A tryptophan in a helix of the target, an alpha/beta hydrolase from Runella sp., stood out at the site chosen for a 71-residue minibinder. Nothing was measured for binding: every structure and effect described here came from a prediction model.

Target sequence: MIVNHNFHISQLGRDRKVRVYLPPSYHRKERKYPVIYMHDGQNLFDTQSAYGRPWYVDKIIDKMPAKRQVVVVGIDNGEMERLKEYSAFSRENHVAEGSAYLKFITENLKPFIDQNYRTHTTPEHTWMVGSSMGGLITHYAGMNYPDVFGKVGIFSPSIWFNPEITYYEPPKPLTNNSFYVVGSRTESRAMEGDLKNVYWSFKKSAVPDTNLRVIVRDKGRHNEAFWAREFKKLMLEWTK

Starting binder sequence: MKTTWTKDEVKDVLKEGLFIGKKKMAINYIKFMKEEKLDDDAKKLISKFEKKVENSEDKELRKLIDDVDKE

Folding the sequences together gives this model.
């Protein structure tokens, strides 16, 4: 079931649709759920808002055992503002709004979700997943909010936009956080090299080897079909 | 420090704009690249795909990713 909310994001001065996916067990069981915050909410679910193939996150989770089911909070992208909202660092002709976007999530959206839904509120049960520019902002969130997002999934990240993220020093060591990073050799020539740089960036940030998964697949394209397959794999690992 | 964008780097930006499947957003990403410093091969690629996007409907944009991959 998908519940829609409209927020005014005071940090950005913009309105935003948020889509809350509740798994099948949510209405049958009185338990709390882990929560995944995901970007590009228009493309996550089997809905008419998707242009092309969605991730089918709802269908993937619907088919999982009840004990592995989670709540998903899909945040629609800002369309023409997407590049600014998902950028970590300003460029010469481009002002980054990623910090303001993440403040909305951590200071307004998460408190609202935790107050209105049966969620586990700790970092261990609060996750973020994103792809492309959404992967870039997810990476930045994992570095700056380790006390909020205990696990982040970084899919096909747009390192080309902000390469400085690979030598960015987080405010504190990332000793208690998990990172799942994936891309493919076939989606871009730079992806393998970029993901190697991401690996070393997290190692320098004190991420333990047991918490760090950086995967370069031999195949996969820059699209939701690849990300849906990787989302299934991530869910199997995180919901053991 | 800002560097000159290569053809391969521009392919990644083009795919970012195309996978969303909205013409206005694809054009917005092309405008972003035209304000950047591009090598000659990158400039040619941007011009080629600007024309392709202008001549496409939203439903056709994801198919252009195949054309970008062939470059």
């Amino acid at each position: 079931m998908i519940v829609n909310h409209n927020f005014h994001i005071s940090q950005l001065g913009r309105d935003r649709k948020v889509r809350v996916y509740l798994p099948p067990s949510y209405h049958r069981k009185e338990r709390k759920y882990p929560v995944i915050y995901m970007h590009d909410g228009q493309n996550l679910f089997d809905t008419q808002s998707a242009y092309g193939r969605p991730w089918y996150v709802d269908k993937i989770i619907d088919k999982m055992p009840a004990k592995r089911q989670v709540v998903v909070v899909g945040i629609d992208n800002g369309e023409m503002e997407r590049l600014k909202e998902y950028s970590a660092f300003s460029r010469e002709n481009h002002v980054a709004e990623g910090s303001a976007y993440l403040k909305f999530i951590t200071e307004n959206l998460k408190p609202f979700i935790d107050q209105n839904y049966r969620t586990h509120t700790t970092p261990e049960h609060t996750w973020m997943v994103g792809s492309s520019m959404g992967g870039l902002i997810t990476h930045y969130a994992g570095m700056n909010y380790p006390d909020v997002f205990g696990k982040v999934g970084i899919f096909s990240p747009s390192i080309w936009f902000n390469p400085e993220i690979t030598y960015y020093e987080p405010p504190k060591p990332l000793t208690n956080n998990s990172f799942y990073v994936v891309g493919s050799r076939t989606e871009s020539r730079a992806m393998e090299g970029d993901l190697k740089n991401v690996y070393w960036s997290f190692k320098k940030s004190a991420v333990p080897d047991t918490n760090l998964r950086v995967i370069v697949r031999d195949k996969g394209r820059h699209n939701e079909a690849f990300w849906a397959r990787e989302f299934k794999k991530l869910m199997l690992e995180w919901t053991k | 420090m800002k560097t000159t964008w290569t053809k391969d780097e521009v392919k990644d930006v083009l795919k970012e704009g195309l996978f969303i499947g909205k013409k206005k957003m694809a054009i917005n990403y092309i405008k972003f690249m035209k304000e950047e410093k591009l090598d000659d091969d990158a400039k040619k690629l941007i011009s080629k795909f600007e024309k392709k996007v202008e001549n496409s409907e939203d439903k056709e944009l994801r198919k252009l990713i195949d054309d970008v991959d062939k470059e």

That tryptophan, Trp160, lay against Trp5, Asp12, Val13 and Glu16 of the starting binder, whose first helix also reached the target's Arg82 and Ser132. The binder's second helix ran along the target's Glu79, Met80, Leu83 and Phe161, and its fourth met Arg221 and Glu224. Each mutant carried one swap in the binder and was compared with the working design, the best one up to that point.

Swapping Asp66 to Gln left predicted binding about the same. In the fourth helix, the aspartate had formed a salt bridge with the target's Arg221. The neutral glutamine found no lasting partner, and the binder's Asp69 lost its bridge to that arginine too. These charge pairs therefore seemed dispensable in the starting design, which remained the working design.

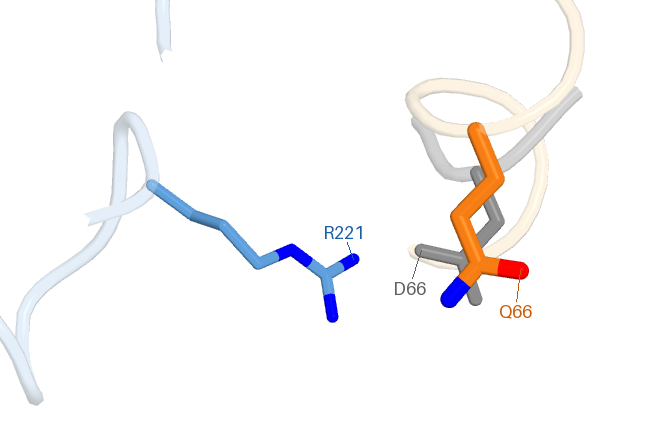
Asp66 to Gln beside the target's Arg221, with the old side chain in gray, the new one in orange and target residues in blue. Only one of the repeated predictions is pictured each time, with dashes for its possible hydrogen bonds; the discussion ignores those that don't recur across predictions.

The Tyr29 to Leu mutant performed on a par with the working design in silico and was not kept. Leucine preserved this second-helix position's contact with the target's Leu83 but could not make tyrosine's hydrogen bond to Arg82. The salt bridge from the binder's Lys22 to the target's Glu79 also disappeared. Nonpolar contact apparently counted for more here than the hydroxyl group.

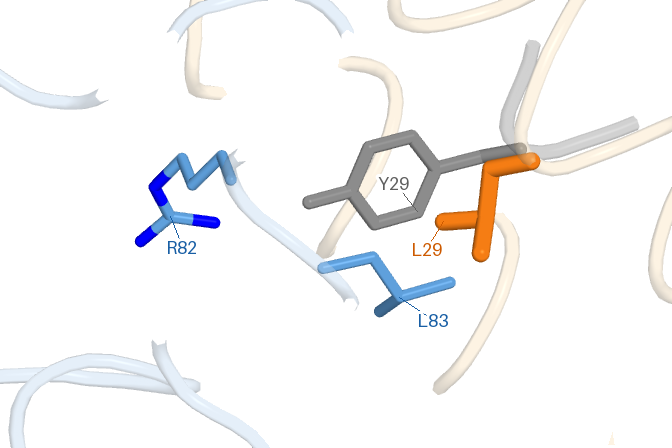
Tyr29 to Leu, with the target's Arg82 and Leu83.

Met25 to Leu was predicted to impair binding. Methionine, in the second helix, had rested against the target's Glu79 and Arg82, whereas leucine touched Glu79 and Met80. The shorter, branched side chain may have been unable to reach along the arginine as the flexible methionine did.

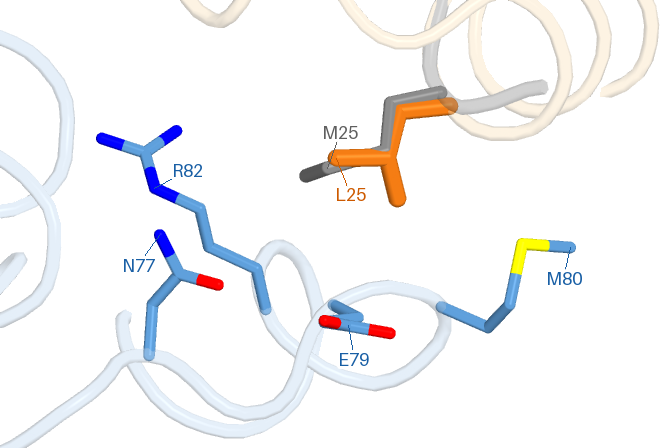
Met25 to Leu among the target's Asn77, Glu79, Met80 and Arg82.

With Asp12 to Phe, the binder underperformed severely in silico. The aspartate had sat in the first helix against the target's Trp160. An aromatic ring might seem a natural partner for tryptophan, but the model could not place this mutant reliably, so its contacts offered no explanation. Lack of room for the ring was one possibility.

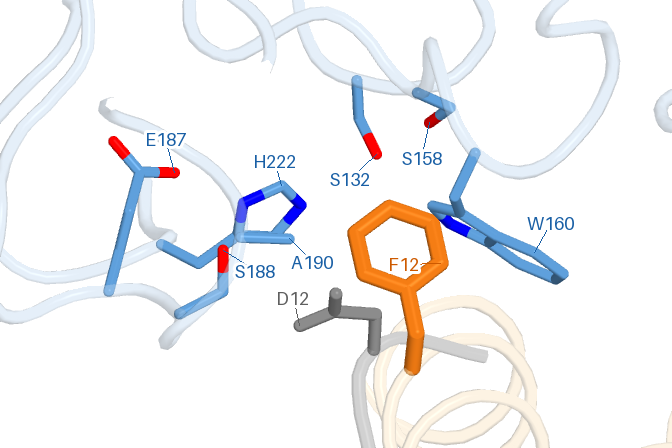
Asp12 to Phe, with target residues including Ser158, Trp160, Glu187 and Ser188.

Changing Glu35 to Arg made no appreciable difference in silico. Both side chains, on the second helix, only grazed the target's Asn93, which probably explained why the charge could be reversed. The binder's Lys22 again lost its bridge to the target's Glu79 at no evident cost. The swap was not carried forward.

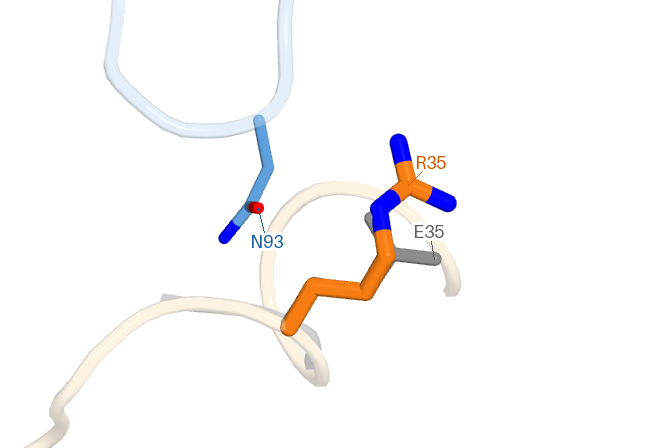
Glu35 to Arg near the target's Asn93.

The Phe32 to Lys mutant underperformed the working design in silico. From the second helix, the phenyl ring had covered the target's Leu83, Arg91 and Phe161, and lysine retained only Leu83. Elsewhere, the binder's Lys22 lost its salt bridge and its Arg62 lost a hydrogen bond to the backbone of the target's Tyr51. A slender cation was probably a poor substitute for a flat ring between hydrophobic side chains and an arginine.

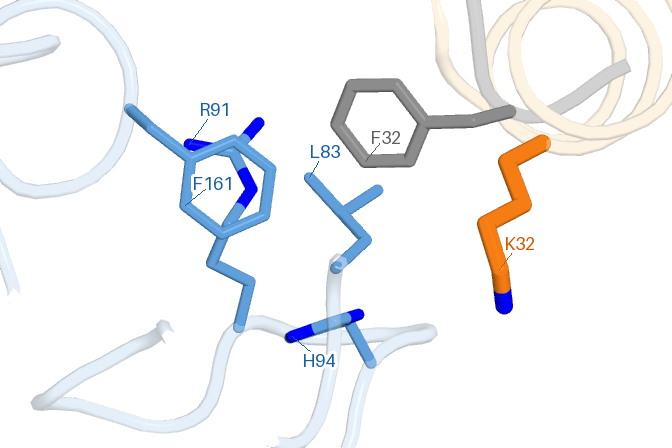
Phe32 to Lys, with the target's Leu83, Arg91, His94 and Phe161.

Replacing Glu36 with Lys, in the loop after the second helix, was predicted to impair binding. Glutamate had formed a salt bridge with the target's Arg91, while lysine hydrogen-bonded to the backbone of Glu92 instead. The binder's Phe32 also lost touch with Arg91, suggesting that the acid had helped hold the arginine against the ring.

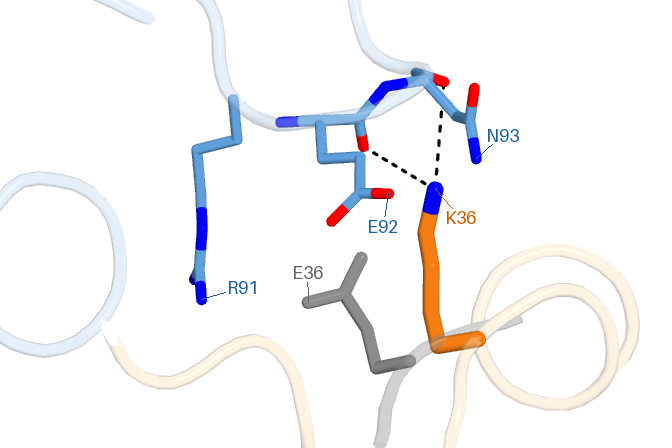
Glu36 to Lys beside the target's Arg91, Glu92 and Asn93.

Asn28 to Val outperformed the starting binder in silico, and this mutant became the working design. Both residues lay against the target's Met80 from the second helix, but valine offered a wholly nonpolar surface, plausibly a better match for methionine than an amide. Farther away, the binder's Phe19 gained contact with the target's His222.

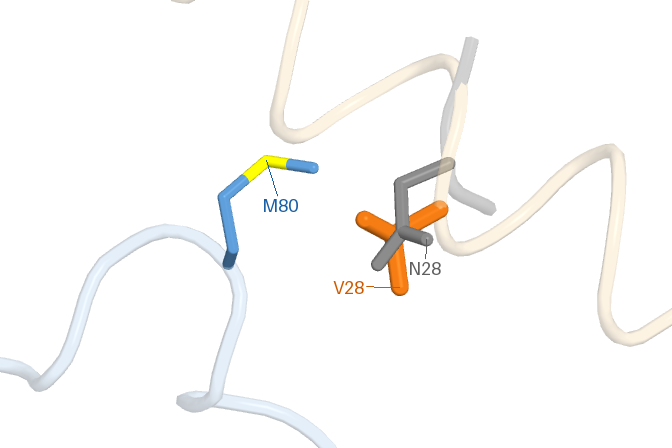
Asn28 to Val against the target's Met80.

For Lys2 to Gln, the model predicted impaired binding. Lysine, in the binder's N-terminal loop, had only brushed the target's Arg91, and glutamine made a hydrogen bond to Glu92. The contacts did not account for the decline, but they showed that an added hydrogen bond need not mean a better design.

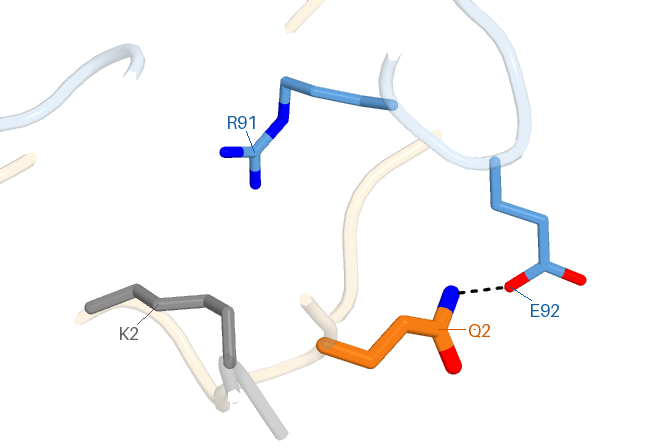
Lys2 to Gln near the target's Arg91 and Glu92.

The Tyr29 to Trp swap was predicted to improve binding and joined Val28 in the working design. Like leucine earlier, tryptophan gave up the hydrogen bond to the target's Arg82 and kept the contact with Leu83. Its larger ring system, however, also reached Met133, Trp160 and Phe161. Fuller coverage of this hydrophobic patch would explain why tryptophan gained where leucine had merely broken even.

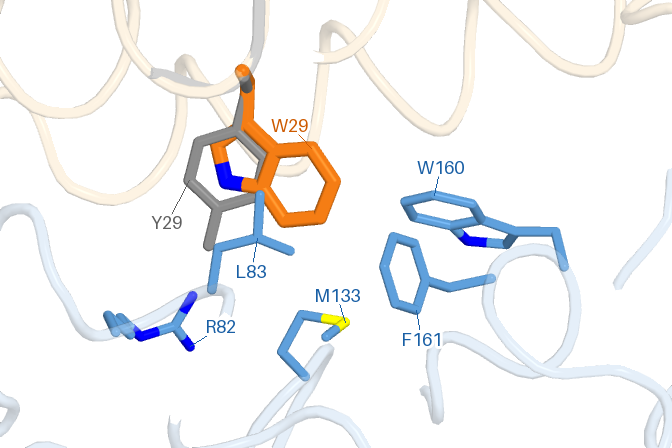
Tyr29 to Trp, with the target's Arg82, Leu83, Met133, Trp160 and Phe161.

Phe19 to Leu underperformed by a wide margin in silico. In the first helix, phenylalanine had nestled among the target's Arg82, Ser132, His222 and Trp227. Leucine kept only Trp227 of these and picked up Asn223. The binder's Arg62 gained contact with the target's Gly52, but its Asp12 lost a hydrogen bond that the working design made to Ser188. The pocket seemed to need the breadth of an aromatic ring as well as its hydrophobicity.

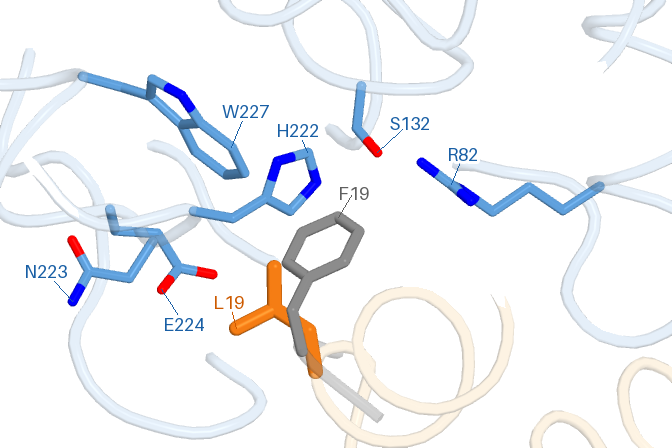
Phe19 to Leu, with target residues including Arg82, Ser132, His222 and Trp227.

Exchanging Asp66 for Leu was predicted to impair binding sharply. The salt bridge to the target's Arg221 vanished, but glutamine had shed it harmlessly, so that loss alone was an unlikely cause. This time distant contacts changed as well: the binder's Asp12, Phe19 and Trp29 parted from the target's Ser188, Arg82 and Phe161, respectively, while its Met25 met Tyr51. A nonpolar residue here may have shifted the whole binder, although the two swaps were tested in different working designs.

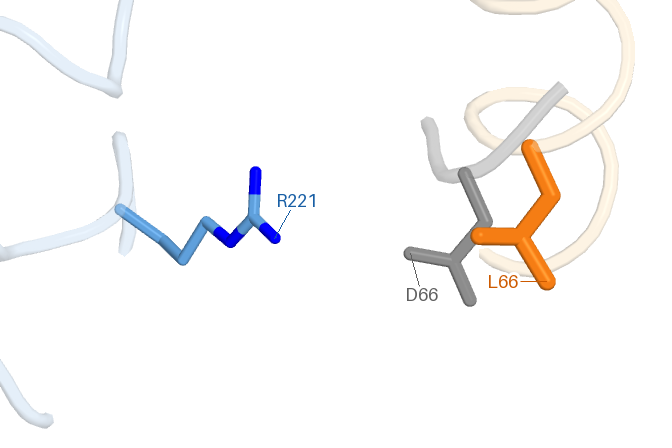
Asp66 to Leu beside the target's Arg221.

The Glu36 to Gln mutant heavily underperformed the working design in silico. Glutamine has nearly the shape of glutamate, yet it made only glancing contact with the target's Arg91 in place of the salt bridge. The hydrogen bond from the binder's Asp12 to the target's Ser188 was also lost. Since both lysine and glutamine had fared poorly, the negative charge itself appeared to matter.

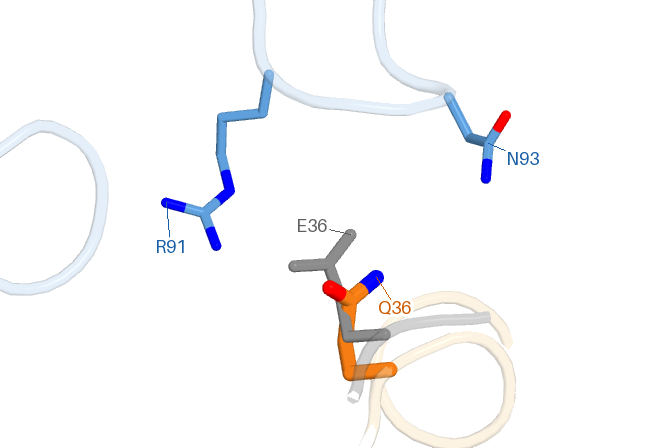
Glu36 to Gln, with the target's Arg91 and Asn93.

Swapping Glu9 to Asp was predicted to impair binding. Neither residue made lasting contact with the target, but neighbors in the first helix rearranged. The binder's Asp12 left the target's Trp160, traded its hydrogen bond to Ser188 for simple contact, and bonded to the backbone of Arg189. The binder's Glu16 gained a hydrogen bond to Trp160 but lost its salt bridge with the target's Arg82. Aspartate favors helices less than glutamate does, so the effect may have passed through the helix itself.

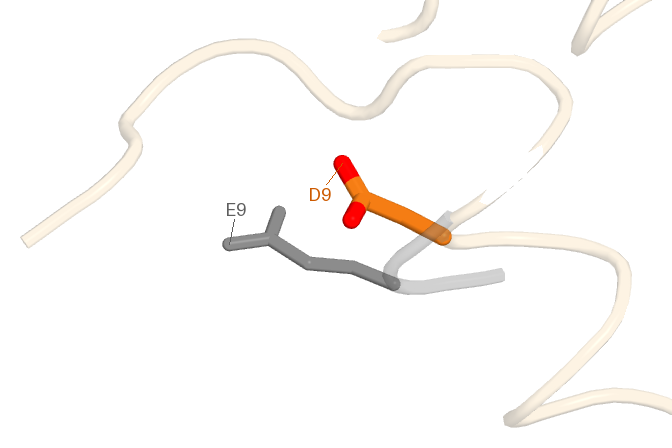
Glu9 to Asp, with no target residue close enough to be drawn.

Met25 to Asp brought a large predicted impairment of binding. Aspartate stayed against the target's Glu79 and hydrogen-bonded to the backbone of Met80 but, like leucine, lost Arg82. The binder's Asp12 and Phe19 also lost their links to the target's Ser188 and His222, respectively. Methionine's reach again seemed important, and placing an acid beside Glu79 probably added repulsion.

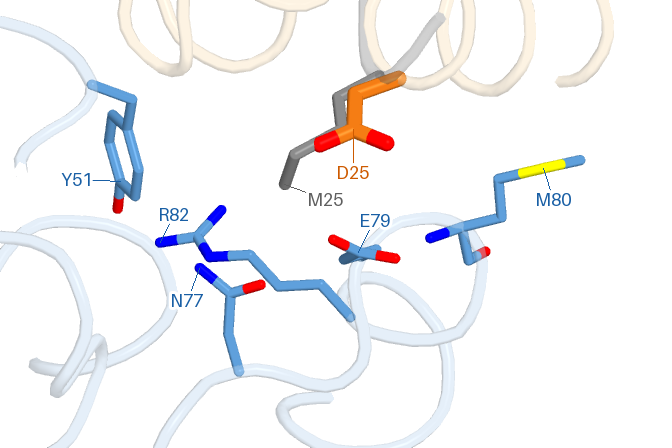
Met25 to Asp, with the target's Tyr51, Asn77, Glu79, Met80 and Arg82.

With Ile20 to Leu, the binder underperformed in silico. In the loop after the first helix, isoleucine had leaned on the target's Tyr51, whereas leucine lay against Arg82. The binder's Asp12 rearranged as it had in the Glu9 mutant, and its Glu16 again bonded to the target's Trp160, while its Lys15 lost a hydrogen bond to the backbone of Glu187. Moving one branch of the side chain was apparently enough to alter how the first helix sat.

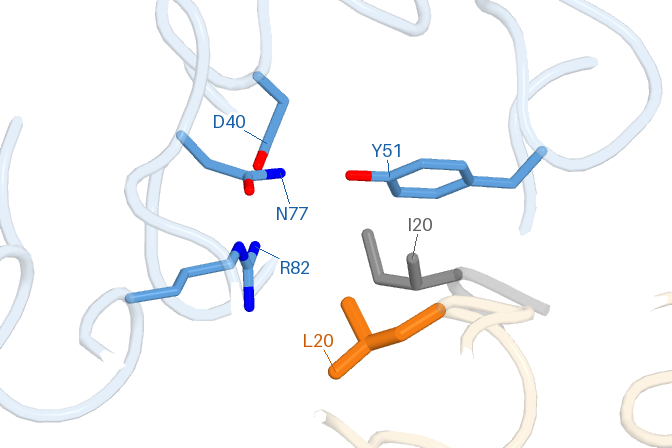
Ile20 to Leu among the target's Asp40, Tyr51, Asn77 and Arg82.

Lys22 to Glu was predicted to impair binding greatly. In the working design this loop lysine had rested against the target's Tyr51, but the mutant gave no trustworthy bound structure from which to read new contacts. Repulsion from the target's nearby Glu79 was a possible cause. Earlier mutants had lost the bridge to Glu79 harmlessly, but none of them had put an acid at this position.

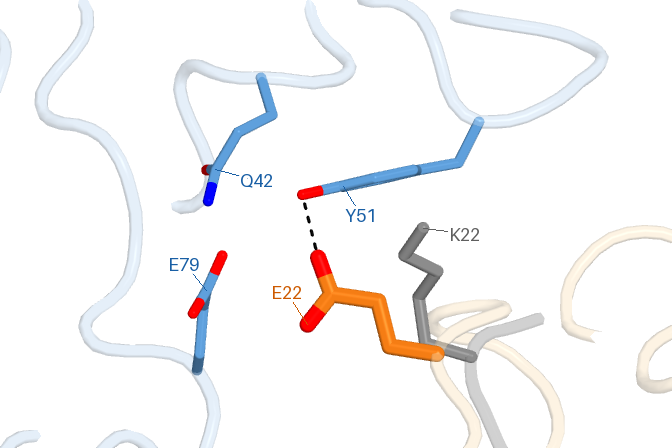
Lys22 to Glu, with the target's Gln42, Tyr51 and Glu79.

The best design overall combined Asn28 to Val with Tyr29 to Trp. It far outperformed the starting binder in silico, and its interface was predicted with confidence.

Final binder sequence: MKTTWTKDEVKDVLKEGLFIGKKKMAIVWIKFMKEEKLDDDAKKLISKFEKKVENSEDKELRKLIDDVDKE

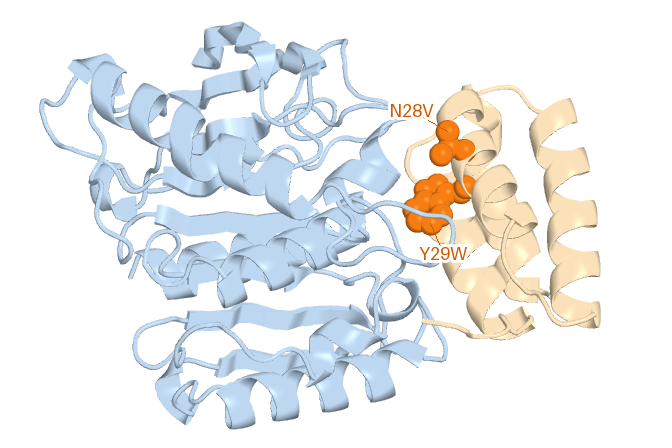
The whole final complex, with the target in pale blue, the binder in pale orange and the side chains that differ from the start as orange spheres.

The predictions favored a binder with a broad hydrophobic face on its second helix. This meant a small nonpolar residue at position 28 against the target's Met80 and Leu83, tryptophan at 29 across Leu83, Met133, Trp160 and Phe161, and phenylalanine at 32 against Leu83, Arg91 and Phe161. Long, flexible methionine was preferred at binder position 25, beside the target's Arg82, and an aromatic ring at 19, next to His222 and Trp227.

Among charged residues, the predictions most clearly favored an acid at binder position 36, facing the target's Arg91. They also favored keeping the binder's small, polar Asp12 by the target's Trp160 and Ser188, and its Lys22 and Ile20 by Tyr51. The binder's Glu16 bonded to the target's Arg82, Ser132, Ser158 and the backbone of Met133, but it was never swapped, so its importance remained an inference. Position 35 tolerated a reversed charge, and 66 tolerated a neutral polar residue, both in the starting design.

The changes to avoid, according to the predictions, were a bulky ring at binder position 12, an acid at 22, shorter side chains at 25, loss of the ring at 19 or 32, loss of the acid at 36 and leucine at 66. Even mild-looking swaps at positions 2, 9 and 20 carried a predicted cost.